Mutations in a minibinder against a Clostridiales acyl carrier protein

The target is the acyl carrier protein from Clostridiales bacterium.

Target sequence: MEFEKVKKIIGNIIDIDVNKITLESTFEDMRVDSLDLVEIVMAIEDAFNITIEPGEDMQTVEDLIRYIRESK

Starting binder sequence: MSAIERVLQIVRNNPVLTRDNGKEIIGLMKEAKRQFPDHDEIQELIEEAFFYMYGLASKYPPGSEEYREYREELIRRVERMVVLQ

Here is the predicted structure of the unmutated complex.
């Protein structure tokens, strides 16, 4: 499932309890800076073999999952 | 050699950056960010370098004019960071 895989990737990159990550979690609330976000996106691209161009509309974990699903 | 100098070596030695090159550069730049937490110019250069690196990895095909320009811009920022550290 994309959500479980995304949580693992985020937890490998930032210091957060992955059990507290929800679809509504924002990158701002998780204290993801721009460098962390690029790292997360690149890890996602590798894990799902896709290309993502994140825009200003990518604010939550749910947004990221939507990008993943639309890029398959 | 420093994390920043290692990034410059990777970029110079690889005219086309692989995904593995990108991952190594990310790690090194995170290390540099931690080493210079109060250095505003280095912090800004790191952000700009990542912008250009992401374009190389995700946006422009190797061999395009844009790819060549982005590679030069990435190198320029990393070289400036070497001078500043």
């Amino acid at each position: 499932m994309e959500f479980e895989k995304v949580k693992k990737i985020i937890g490998n990159i930032i210091d957060i309890d992955v059990n507290k990550i929800t679809l509504e979690s924002t990158f701002e609330d998780m204290r993801v800076d721009s460098l962390d976000l690029v790292e997360i996106v690149m890890a996602i691209e590798d894990a799902f073999n896709i290309t993502i161009e994140p825009g200003e509309d990518m604010q939550t974990v749910e947004d990221l999952i939507r990008y993943i699903r639309e890029s398959k | 050699m420093s994390a920043i100098e290692r990034v410059l070596q990777i970029v110079r030695n690889n005219p086309v950056l692989t995904r593995d090159n990108g991952k190594e550069i990310i790690g090194l730049m995170k290390e540099a960010k931690r080493q210079f937490p109060d250095h505003d110019e280095i912090q800004e250069l790191i952000e700009e370098a990542f912008f250009y690196m992401y374009g190389l990895a995700s946006k422009y095909p190797p061999g395009s004019e844009e790819y060549r320009e982005y590679r030069e811009e990435l190198i320029r920022r990393v070289e400036r960071m070497v001078v500043l550290q």

All structures and binding outcomes described here are computed, and none is measured.

1. The M29L variant is predicted to bind the target worse than the starting binder, which remains the template for further mutation. The change replaces a flexible methionine in binder helix 2 with a branched leucine. Neither design can be placed reliably on the target, so no contact explains the difference.

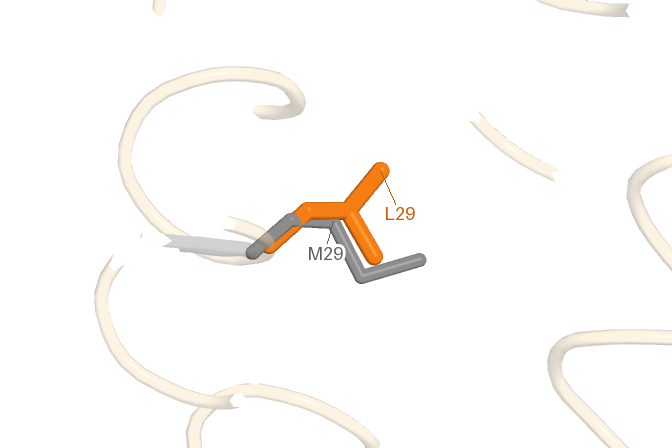
The M29L site, with no target residue near enough to draw; close-ups show the old side chain in gray, the new one in orange and target residues in blue. In every panel, a dashed line is a polar contact in that particular model; the discussion ignores those that don't recur across predictions.

2. Predicted binding after R19N+K30V deteriorates, and the template is unchanged. Both mutations remove a positive charge from helix 2, which may be unfavorable against this acidic target. The binding mode is uncertain before and after, and the two effects cannot be separated.

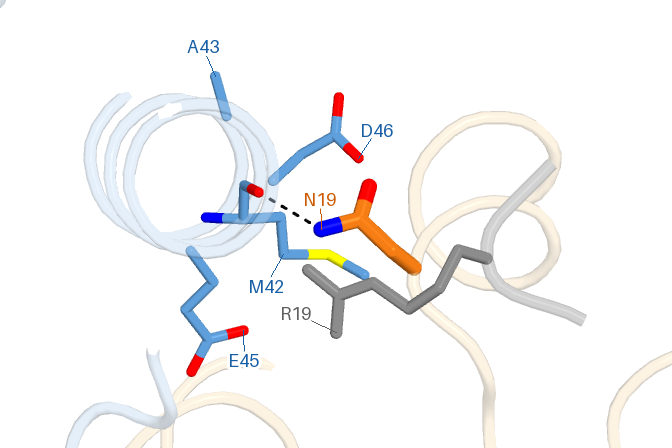
R19N, shown with target Met42, Ala43, Glu45 and Asp46.

3. After K23H, the binder is expected to hold the target about as tightly as the template does. Exchanging this helix 2 lysine for a small, polar aromatic ring still yields no well-defined complex, and the mutation is not carried forward.

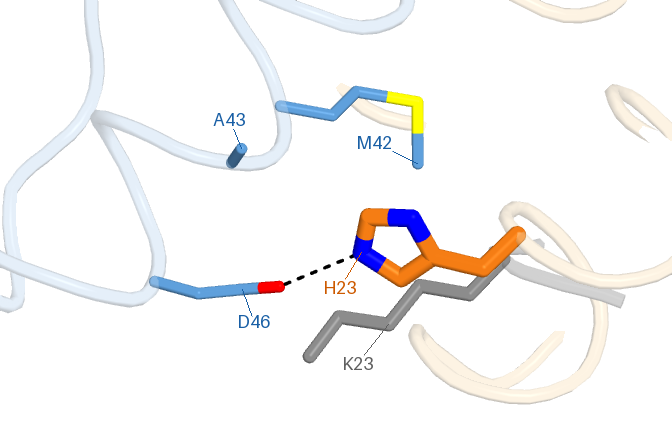
K23H, shown with target Met42, Ala43 and Asp46.

4. The predicted consequence of R19K+K23F is strengthened binding, and this design becomes the template. A defined interface now appears, in which binder Phe23 lies against Met42, Ala43 and Asp46 on a target helix, while binder Lys19 only grazes target Glu45 and Asp46. A phenyl ring plausibly suits the nonpolar methionine and alanine, although the gain belongs to the pair of mutations.

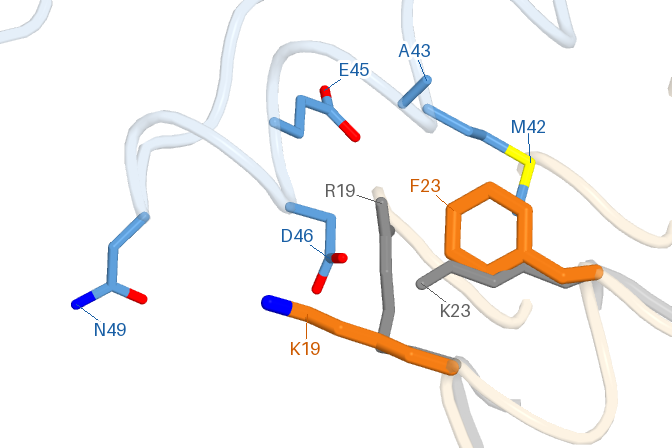
R19K+K23F beside target Met42, Ala43, Glu45, Asp46 and Asn49.

5. The K19N+F23V variant is predicted to bind far worse than the template and is dropped. Both side chains become shorter, and the binder no longer has a reliable placement. Losing the ring that covers target Met42 and Ala43 may matter more than losing the marginal contacts of binder Lys19, but this design does not distinguish them.

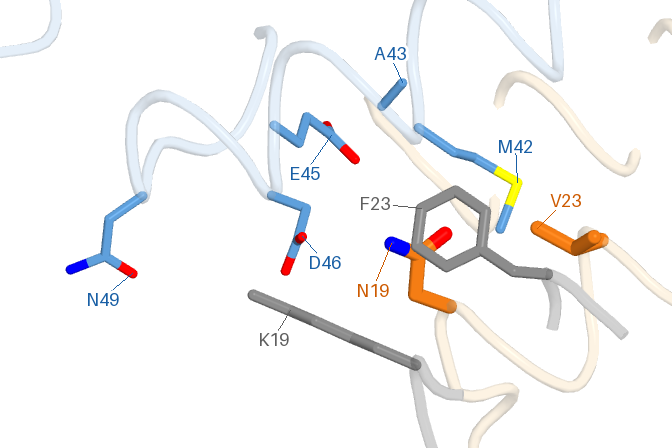
K19N+F23V beside target Met42, Ala43, Glu45, Asp46 and Asn49.

6. Modelled binding after I26H+A57K deteriorates sharply, so the template stands. In the template, Ile26 of helix 2 rests on target Glu39 and Met42, and Ala57 of helix 3 just reaches the same methionine. The variant gives no well-defined complex. A polar ring and a long charged side chain probably make poor neighbors for target Met42, though either mutation could be responsible.

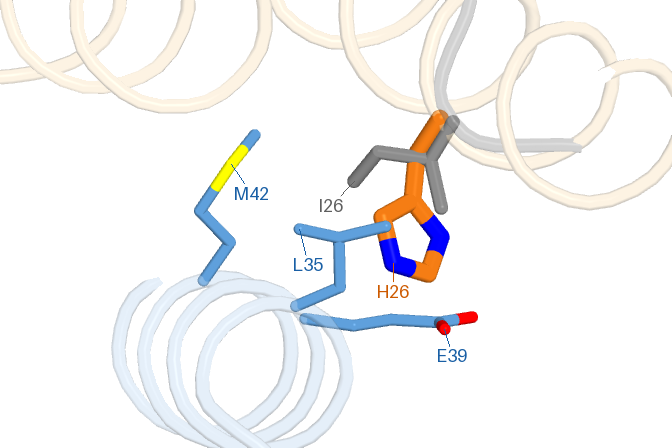
I26H, with the variant laid onto the template's pose, near target Leu35, Glu39 and Met42.

7. After K19H, the binder is predicted to hold the target about as tightly as the template does, and the mutation is not adopted here. Where the lysine makes only glancing contact, His19 lies against target Met42, Glu45 and Asp46 and hydrogen-bonds to both acids. Packing shifts elsewhere: binder Phe23 trades target Asp46 for Glu39, binder Ile26 trades target Met42 for Val38, binder Lys30 gains target Leu35, and binder Met53 loses target Met42. These gains and losses may offset one another.

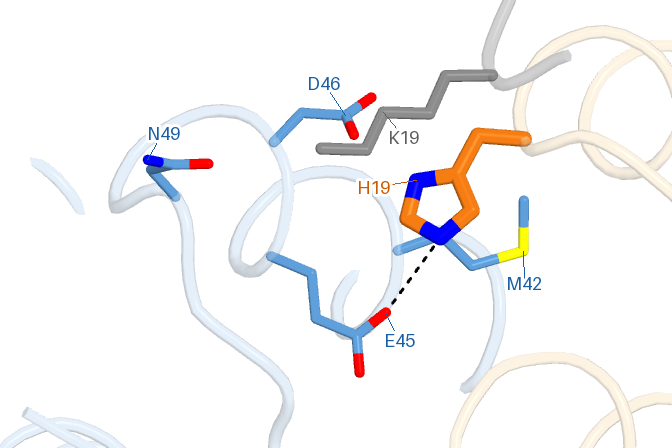
K19H with target Met42, Glu45, Asp46 and Asn49.

8. The computed consequence of F50L is greatly strengthened binding, making this design the new template. Phe50, in binder helix 3, packs against target Leu35 alone, whereas Leu50 settles among target Ser34, Leu35 and Val38. Binder Lys19, Phe23 and Ile26 gain packing with target Met42, Glu39 and Val38, respectively, while binder Phe23 draws away from target Asp46 and binder Met53 from target Met42. The smaller, branched side chain appears to fit this aliphatic patch better and may let both binder helices seat more favorably.

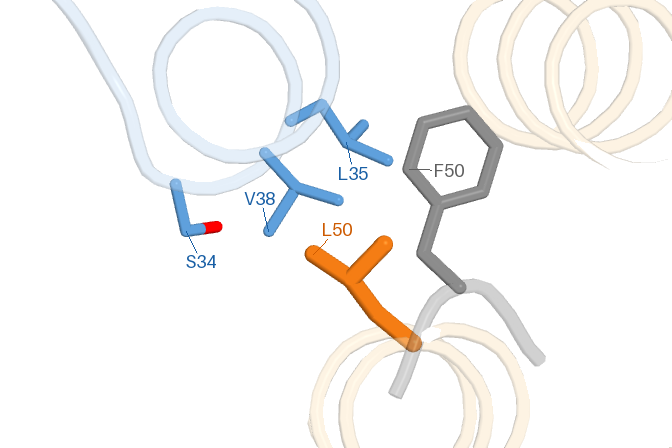
F50L with target Ser34, Leu35 and Val38.

9. The E47T+S58N variant is expected to bind far worse than the template and is set aside. In helix 3, Glu47 hydrogen-bonds to target Ser34 and Ser58 to target Glu45, but their replacements only brush the target. Binder Lys19 also loses its packing with target Met42 and its salt bridge to Glu45, and binder Phe23 leaves target Glu39, although binder Ile26 gains target Leu35. Both new residues are polar, suggesting that the hydrogen bonds depend on side-chain length and geometry as well.

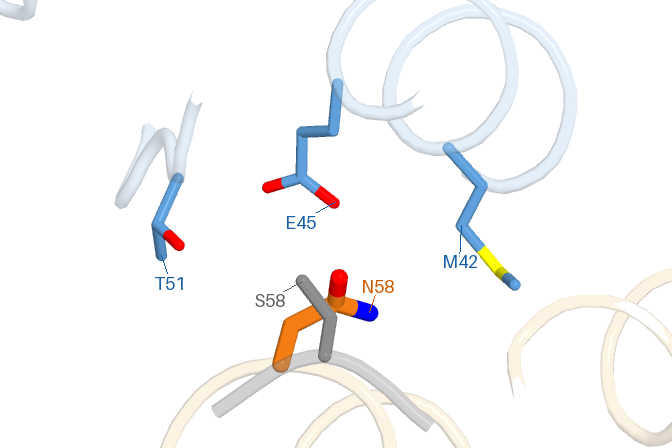
S58N near target Met42, Glu45 and Thr51.

10. Predicted binding after K19H+A57V improves, and both mutations enter the template. His19 keeps the lysine's contact with target Met42 and replaces its salt bridge to Glu45 with packing and hydrogen bonds to target Glu45 and Asp46. Val57 presses against target Met42, which the alanine scarcely reaches. The neutral result of K19H in design 7 hints that the added nonpolar bulk of valine contributes, but that comparison uses a different template, and A57V is not tested alone.

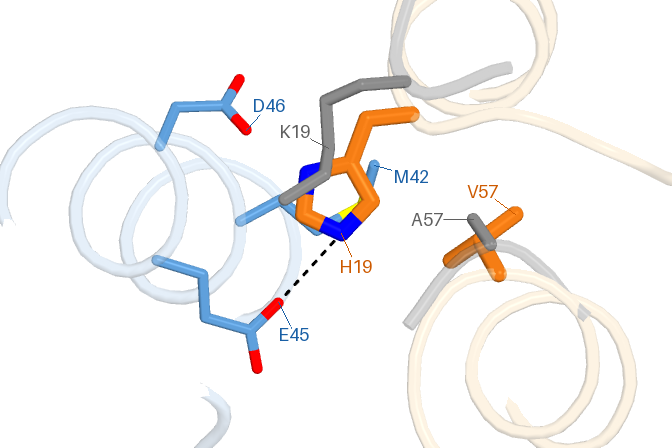
K19H+A57V with target Met42, Glu45 and Asp46.

11. After M53W, the binder is predicted to hold the target far more loosely than the template does, so Met53 is retained. This helix 3 methionine lies at the edge of contact with target Val38 and Met42, and tryptophan packs against both. Binder Ile26 gains target Met42 and binder Lys30 gains target Asp36, but binder Tyr54 loses its packing with target Val38, Val41 and Met42. The bulky indole seems to displace a neighbor whose contacts are worth more than its own.

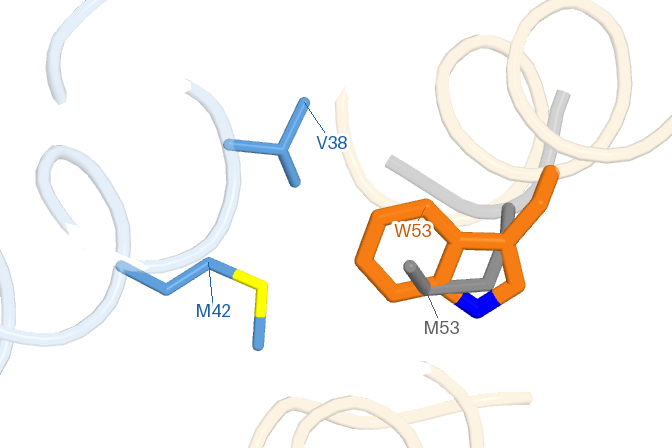
M53W with target Val38 and Met42.

12. The modelled consequence of K30I+S58D is greatly weakened binding, and neither mutation is kept. Ile30 preserves contact with target Leu35 but cannot form the lysine's salt bridges to target Asp36 and Glu39. Asp58 puts a negative charge beside target Glu45, where serine offers a hydrogen bond. Binder Tyr54 also loses its hydrogen bond to that glutamate and its packing with target Met42 and Glu45, while binder Lys59 gains target Pro54. Both mutations plausibly worsen the charge match with this acidic surface.

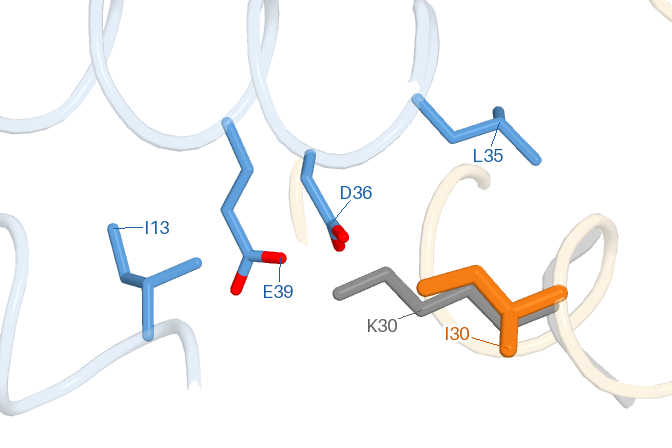
K30I among target Ile13, Leu35, Asp36 and Glu39.

13. The M29I+K33Y variant is predicted to bind far worse than the template and is discarded. In helix 2, Ile29 contacts target Leu35 as the methionine does, while Tyr33 gives up the lysine's salt bridge to Asp33, in a target loop, and also lies against Leu35. The lost charge or crowding around that leucine could contribute, but the contacts do not establish why the loss is so large.

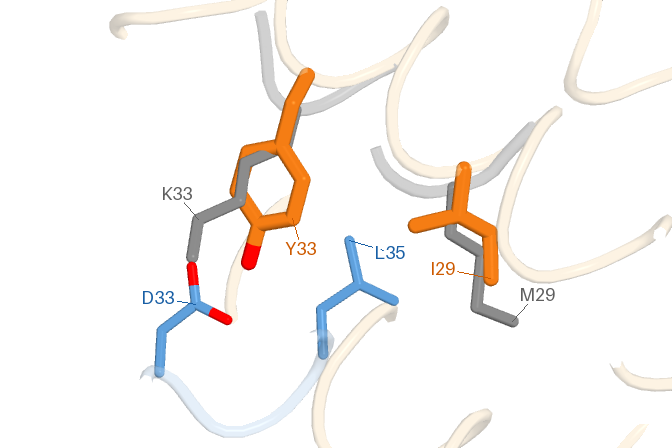
M29I+K33Y with target Asp33 and Leu35.

14. Computed binding after F23V deteriorates greatly, and the template keeps Phe23. The ring spans target Glu39, Met42 and Ala43, whereas valine only skims Met42. Binder His19 also loses its hydrogen bond to target Asp46, and binder Tyr54 its packing with target Glu45. This single mutation isolates position 23 and, together with the lack of gain from histidine in design 3, suggests a need for both size and nonpolar character.

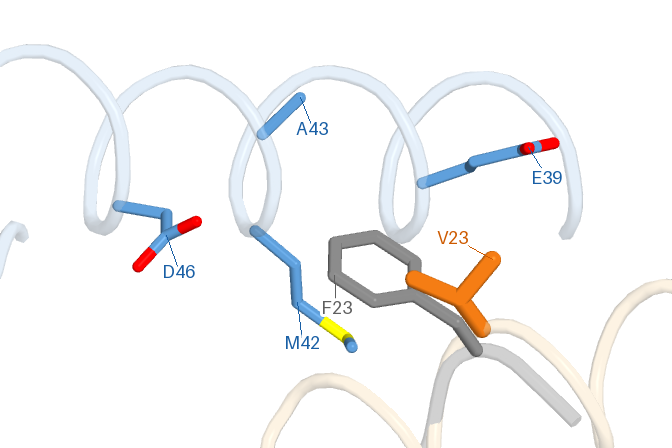
F23V with target Glu39, Met42, Ala43 and Asp46.

15. After K33E+E47P, the binder is expected to hold the target more loosely than the template does, and the pair is dropped. Binder Glu33 turns a salt bridge with target Asp33 into a close approach of like charges. Pro47 lacks the glutamate's hydrogen bond to target Ser34 and may also strain helix 3. Either change could account for the decline.

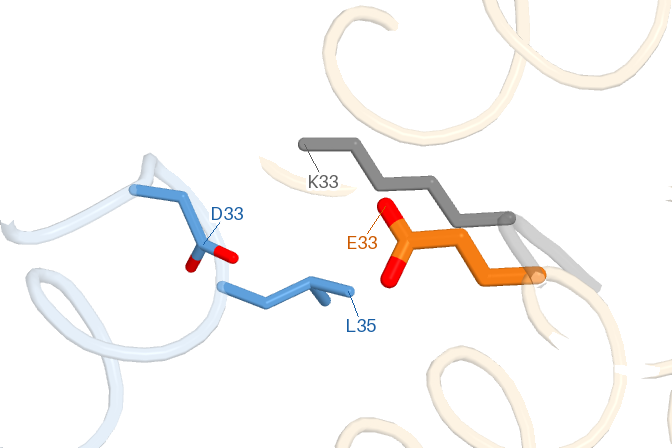
K33E with target Asp33 and Leu35.

16. The predicted consequence of I46V is preserved binding, and the template stays as it is. Both residues at this helix 3 position make only marginal contact with target Leu35, so removing a methyl group probably matters little. Binder Lys33 exchanges its salt bridge to target Asp33 for packing against target Leu35, suggesting that this bridge is not indispensable.

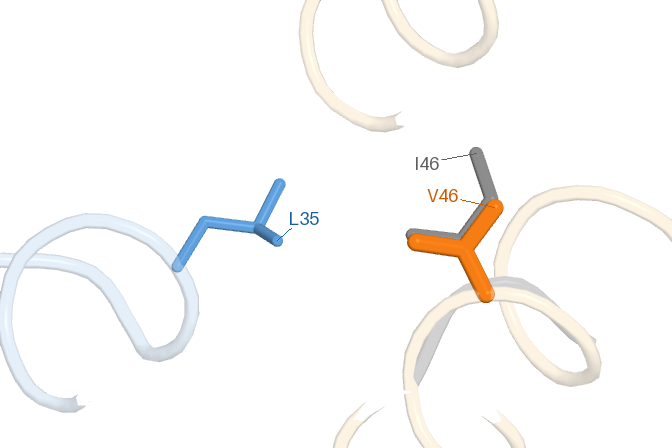
I46V with target Leu35.

The best design overall is design 10, which differs from the starting binder by R19H+K23F+F50L+A57V. It is predicted to bind far better than the start, with a confidently modelled interface.

Final binder sequence: MSAIERVLQIVRNNPVLTHDNGFEIIGLMKEAKRQFPDHDEIQELIEEALFYMYGLVSKYPPGSEEYREYREELIRRVERMVVLQ

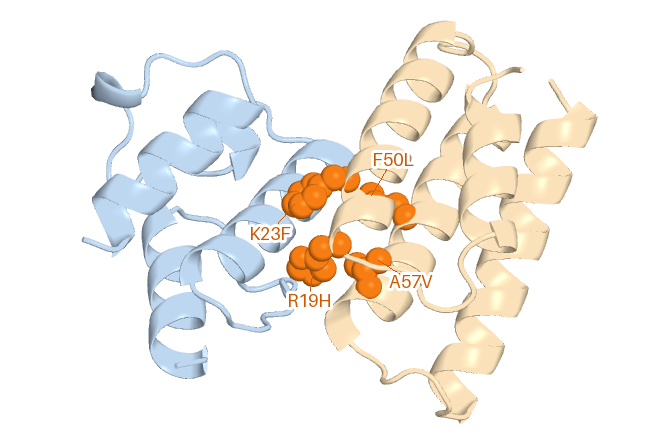
The whole final complex, with the target in pale blue, the binder in pale orange and side chains that differ from the start as orange spheres.

The predictions favor a binder that covers the target's nonpolar strip of Leu35, Val38, Val41, Met42 and Ala43 with closely fitted side chains from helices 2 and 3. The clearest preferences, each supported by a single mutation, are a large nonpolar ring at binder position 23 and leucine over phenylalanine at position 50. Binder Ile26, Met29, Tyr54 and Val57 complete this cover. Tyr54, although never mutated, appears central, since it also hydrogen-bonds to target Glu45 and the backbone of target Ile52.

Around this strip, the predictions favor positive charges and hydrogen-bonding groups of suitable reach. Binder Lys30 pairs with target Asp36 and Glu39, binder Lys33 with target Asp33, binder Ser58 with target Glu45, and binder Glu47 with target Ser34, although the evidence for these comes from paired mutations. Binder position 19 accommodates histidine or lysine beside target Glu45 and Asp46. The predictions disfavor acidic residues facing target Asp33 or Glu45, polar or charged replacements at binder positions 26 and 57 together, a small side chain at position 23, and bulk at position 53 that costs binder Tyr54 its packing.